The target is a thioredoxin family protein from a Candidatus Lokiarchaeota archaeon.

Target sequence: MVLILIKDDPENICAKCCKTIQVIDRMMEEIAEFKDKVEIIYKDTSSKENNGKYRNLERPVVIINDGVFSEGHVPIIKKLSRELFTILKKS

Starting minibinder sequence: SNESTELVINFLKDQLKDELSKSDFQEFADHLENAKKSGLFDEAKSKEELVQLVKELLEDFIMVTDSKDAKKIVSKNIDSILKKFKGLAEKIFN

All structures here are predicted, and every effect on binding is computed from them rather than measured.

The first variant puts glutamate in place of Ser38, in binder helix 2, and underperforms the starting design in silico. Serine offers only a backbone hydrogen bond to target Lys79. Glutamate keeps it, lies against target Phe69, His73, Pro75 and Ile76, and hydrogen-bonds to His73 and the Ile76 backbone. Meanwhile, binder Glu56 switches its salt bridge from target Lys78 to Arg82. These richer contacts do not explain the decline.

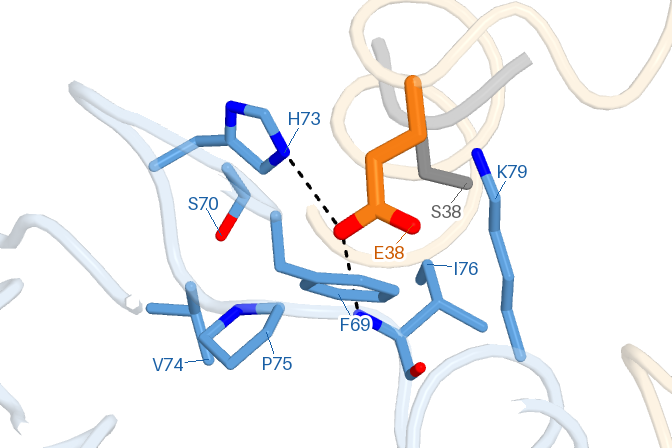
Glutamate (orange) in place of binder Ser38 (gray), with target residues in blue, including Phe69, His73, Ile76 and Lys79. The close-ups each come from a single predicted structure, whose polar contacts are dashed; the text goes by what most predictions agree on, which may be fewer bonds.

With lysine in place of Glu56, in binder helix 3, computed binding goes down sharply. Glutamate rests against target Lys78 and forms a salt bridge with it, whereas the variant cannot be placed reliably on the target. The charge reversal probably turns attraction into repulsion.

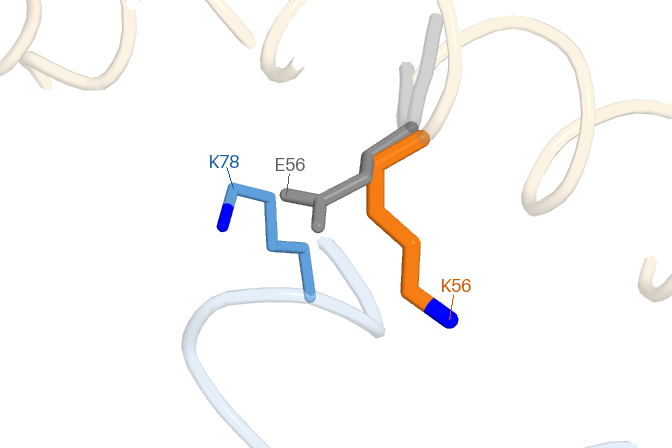
Lysine in place of binder Glu56, with target Lys78.

Tyrosine in place of Met63, also in binder helix 3, is predicted to diminish binding. Methionine touches target Glu30 and Ile77. Tyrosine keeps the Glu30 contact and the backbone hydrogen bond to target Arg26, but leans on Arg26 and leaves Ile77. Losing that nonpolar contact may be the cost.

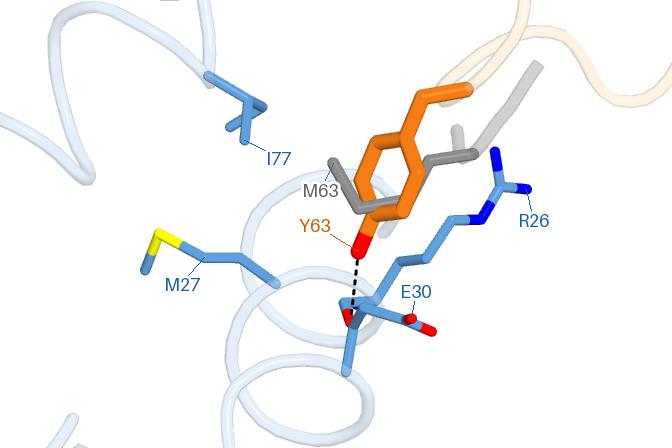
Tyrosine in place of binder Met63, with target Arg26, Met27, Glu30 and Ile77.

Tyrosine in place of Glu56 and arginine in place of Asp60, together in binder helix 3, are predicted to be strongly deleterious. Both original acids engage target Lys78, with Asp60 hydrogen-bonding to its backbone. The variant yields no dependable binding geometry. Removing negative charge and adding positive charge beside a lysine is a plausible cause, though the edits cannot be judged separately.

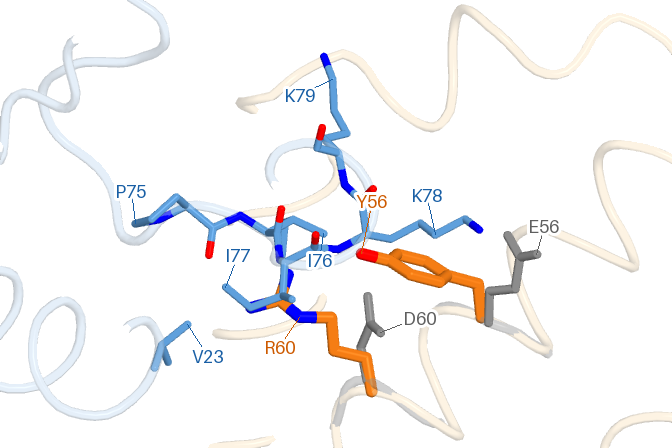
Tyrosine in place of binder Glu56 and arginine in place of Asp60, overlaid on the earlier pose, with target Val23 and Pro75 through Lys79.

A variant with phenylalanine in place of binder Ser38 underperforms by a wide margin in silico. Where serine makes its backbone hydrogen bond to target Lys79, there is now no trustworthy complex to inspect. A rigid, nonpolar ring may fit poorly against the polar backbone of the nearby target loop.

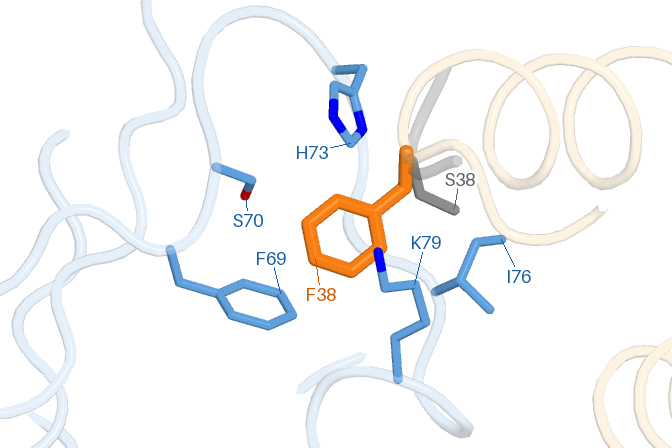
Phenylalanine in place of binder Ser38, overlaid on the earlier pose, with target Phe69, Ser70, His73, Ile76 and Lys79.

Computed binding goes down with lysine in place of Asp66, in the loop after binder helix 3. The salt bridge to target Arg26 gives way to a simple contact with target Gln22, and binder Val64 loses touch with target Val23. This basic patch appears to prefer a negative partner. The starting design is still the incumbent.

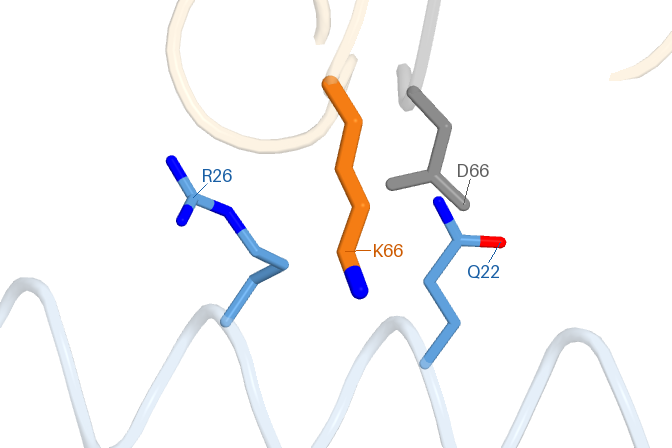
Lysine in place of binder Asp66, with target Gln22 and Arg26.

Glutamate in place of binder Ser38, combined with glutamate in place of Gly39 in the adjoining loop, is predicted to boost binding. Glu38 retains serine's backbone bond to target Lys79, settles against target Phe69, His73, Ile76 and Lys79, and hydrogen-bonds to His73 and the Ile76 backbone. Binder Asn34 gains a hydrogen bond to the target Val74 backbone, while the salt bridges from binder Glu27 to target Lys19 and binder Glu56 to target Lys78 disappear.

Since Glu38 alone underperforms, the edit at 39 makes the difference in this pairing. Contacts do not say why: glycine only grazes target Lys79, and its replacement has no lasting partner. An effect on loop shape or overall charge is possible. Both edits carry forward in the new incumbent.

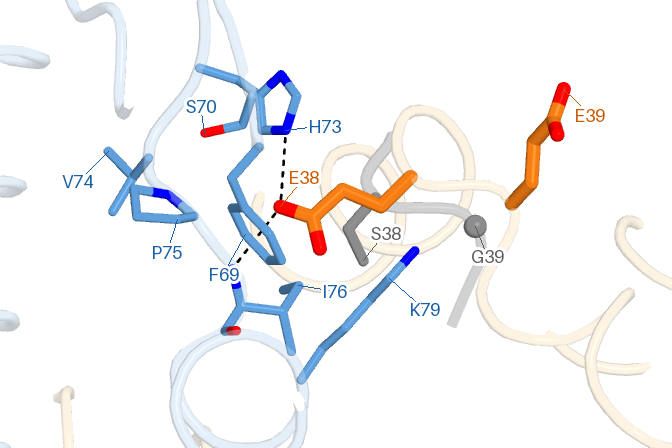
Glutamates in place of binder Ser38 and Gly39, with target Phe69, His73, Val74, Ile76 and Lys79.

Leucine in place of binder Glu38 is predicted to diminish binding greatly. The incumbent's glutamate hydrogen-bonds to target His73 and the Ile76 backbone, and the leucine variant finds no convincing docked arrangement. Leucine's side chain cannot make those bonds, which suggests, as phenylalanine does, that nonpolar bulk is unsuited to this site.

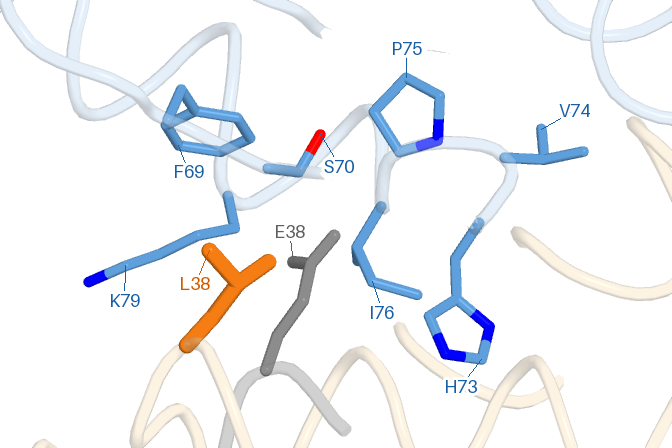
Leucine in place of binder Glu38, with target Phe69, His73, Ile76 and Lys79.

Leucine in place of Glu43, in the loop between binder helices 2 and 3, underperforms in silico. Glutamate forms salt bridges with target Lys79 and Arg82, while leucine merely touches Lys79. Contact with the lysine is apparently a poor substitute for charge pairing.

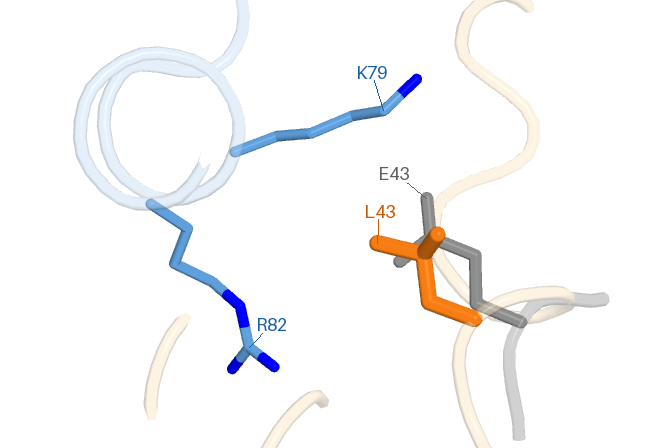
Leucine in place of binder Glu43, with target Lys79 and Arg82.

In binder helix 2, aspartate in place of Asn34 is predicted to be deleterious. Aspartate touches target His73 and Val74 but lacks asparagine's hydrogen bond to the Val74 backbone, probably because an amide can donate to a carbonyl and a carboxylate cannot. Elsewhere, binder Asp60 loses its hold on target Ile77, and target Lys19 pairs with binder Glu27 instead of Asp66, so the cost may not be purely local.

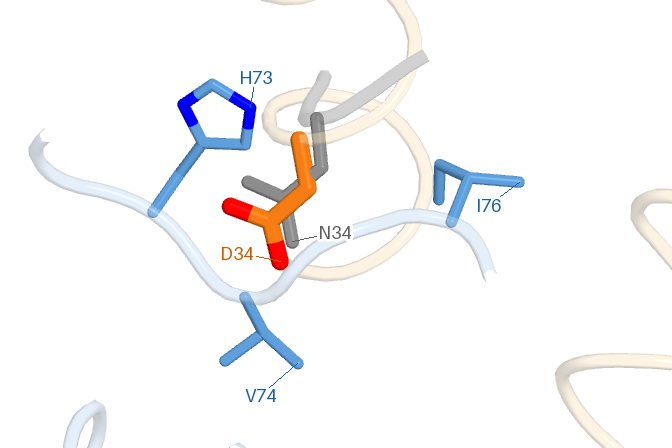
Aspartate in place of binder Asn34, with target His73, Val74 and Ile76.

The next variant carries aspartate in place of Glu43 and asparagine in place of Asp66, both in binder loops, and computed binding goes down. The shorter acid at 43 pairs with target Lys79 but no longer with Arg82. In the incumbent, Asp66 forms salt bridges with target Lys19 and Arg26 and hydrogen-bonds to Gln22; neutral asparagine makes only hydrogen bonds, to Gln22 and Arg26. Lost reach, lost charge or both could be responsible.

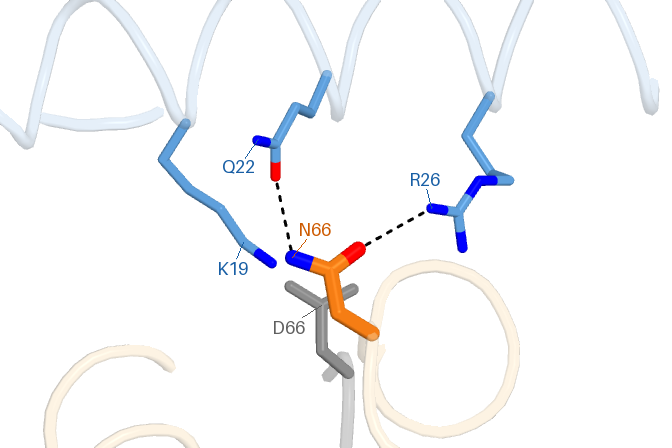
Asparagine in place of binder Asp66, with target Lys19, Gln22 and Arg26.

With tyrosine in place of binder Asp66, computed binding goes down steeply. The ring lies against target Gln22 and Arg26 without reproducing aspartate's salt bridges or hydrogen bond. Binder Val64 also loses its backbone bond to target Arg26, and binder Leu40 parts from target Lys79. Added bulk seems to compound the loss of charge.

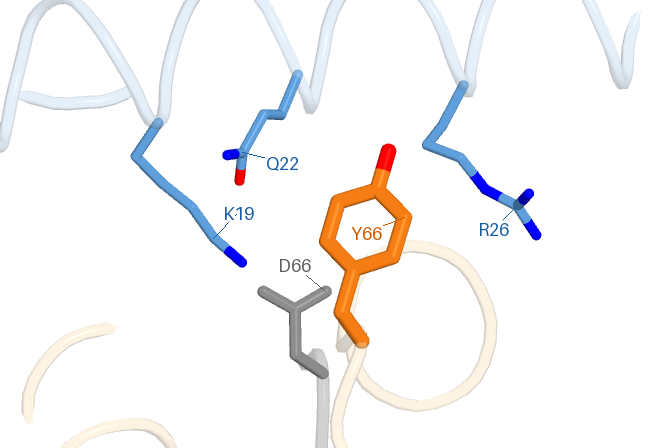
Tyrosine in place of binder Asp66, with target Lys19, Gln22 and Arg26.

Proline in place of Glu38 in binder helix 2, together with tyrosine in place of Leu53 in helix 3, is predicted to be highly deleterious. Glutamate's network around target His73 and Ile76 vanishes, and proline makes no persistent contact. Tyr53 reaches target Ile76, whereas leucine only skims target Arg82. The binder shifts, separating its Ala35, Leu40 and Glu43 from target Ile76, Lys79 and Arg82, respectively. Proline may distort the helix, but crowding by tyrosine could also contribute.

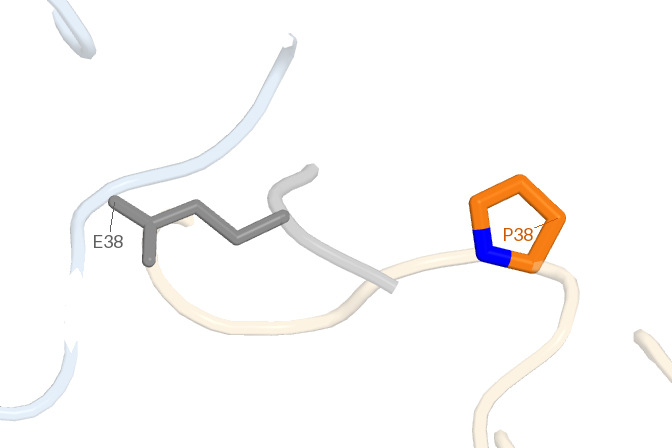
Proline in place of binder Glu38, with the old binder overlaid on the new pose and no target residue near enough to draw.

Tyrosine in place of Leu40, in the loop after binder helix 2, outperforms the incumbent in silico. Leucine contacts only target Lys79, while tyrosine spans Lys79 and Ile76. The broader ring plausibly covers more of the isoleucine and the lysine's hydrocarbon stem. Binder Glu56 loses contact with target Lys78, and binder Lys71 no longer sits near the like-charged target Arg26. The edit is kept.

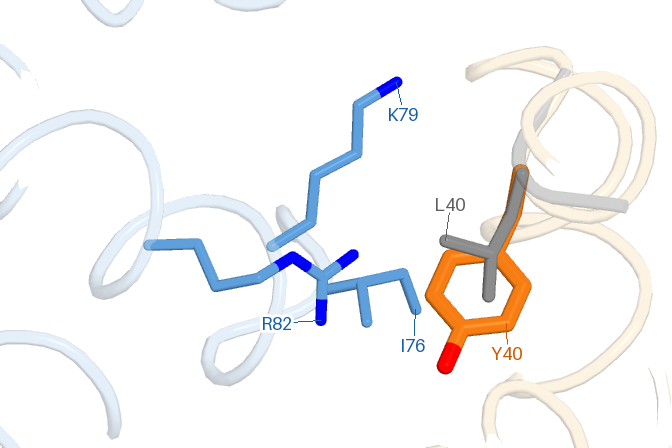
Tyrosine in place of binder Leu40, with target Ile76, Lys79 and Arg82.

Computed binding goes up with phenylalanine in place of Met63, in binder helix 3. The ring preserves methionine's contacts with target Glu30 and Ile77 and adds packing against target Arg26 and Met27, with the backbone bond to Arg26 intact. Tyrosine here gives up Ile77, so its hydroxyl may be what hinders the fit, although that variant comes from an earlier incumbent. Phe63 is carried forward.

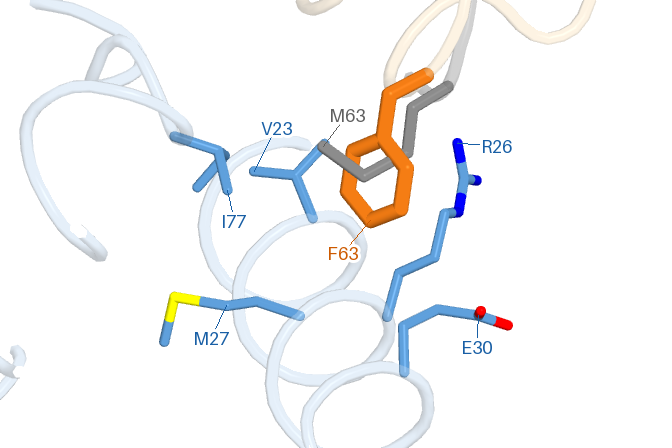
Phenylalanine in place of binder Met63, with target Val23, Arg26, Met27, Glu30 and Ile77.

Glycine in place of Glu59, in binder helix 3, is predicted to be neutral. Neither residue engages the target consistently, which probably explains why removing this acid matters so little. The incumbent stays, with Glu59 retained.

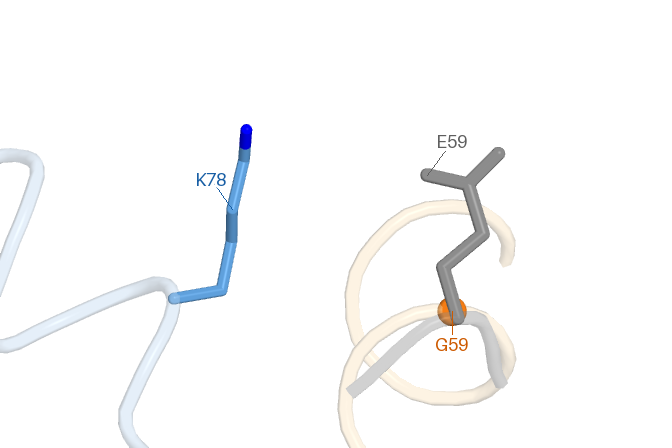
Glycine in place of binder Glu59, with target Lys78.

The best design overall has glutamate in place of both Ser38 and Gly39, tyrosine in place of Leu40 and phenylalanine in place of Met63. It far outperforms the starting design in silico, and its interface is predicted with confidence.

Final sequence: SNESTELVINFLKDQLKDELSKSDFQEFADHLENAKKEEYFDEAKSKEELVQLVKELLEDFIFVTDSKDAKKIVSKNIDSILKKFKGLAEKIFN

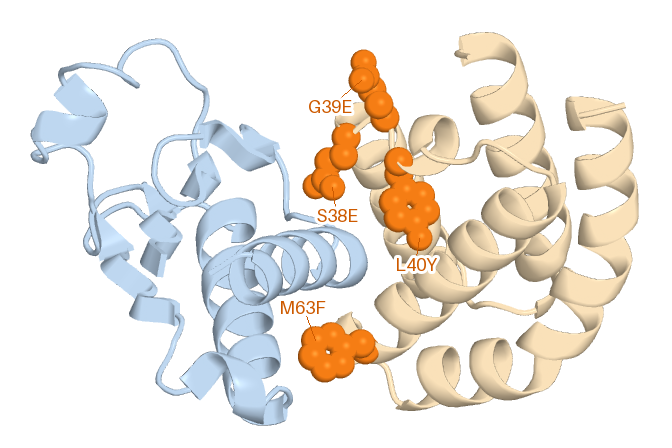
The whole final complex, with the target pale blue, the binder pale orange and the side chains that differ from the start as orange spheres.

The predictions favor a binder that meets this target's basic residues with well-placed acids. Binder Glu43 pairs with target Lys79 and Arg82, binder Glu56 touches target Lys78 and pairs with Arg82, and binder Asp66 pairs with target Lys19 and Arg26. Along the target stretch from His73 to Lys78, they favor side chains that hydrogen-bond to the backbone: binder Asn34 to target Val74, binder Glu38 to target Ile76, and binder Asp60 to target Ile77 and Lys78. Glu38 improves on serine only when accompanied by binder Glu39.

Around these polar contacts, the models favor covering the target's nonpolar side chains. Binder Tyr40 joins His31, Ala35 and Leu57 around target Ile76, and binder Phe63 lies against target Met27 and Ile77. The binder changes to avoid, by these predictions, are positive charge at 56 or 66, nonpolar bulk at 38, leucine at 43, an acid at 34, and tyrosine at 63 or 66. Aromatic rings are favored where they extend existing packing, at 40 and 63, while the neighboring salt bridges and backbone hydrogen bonds stay in place.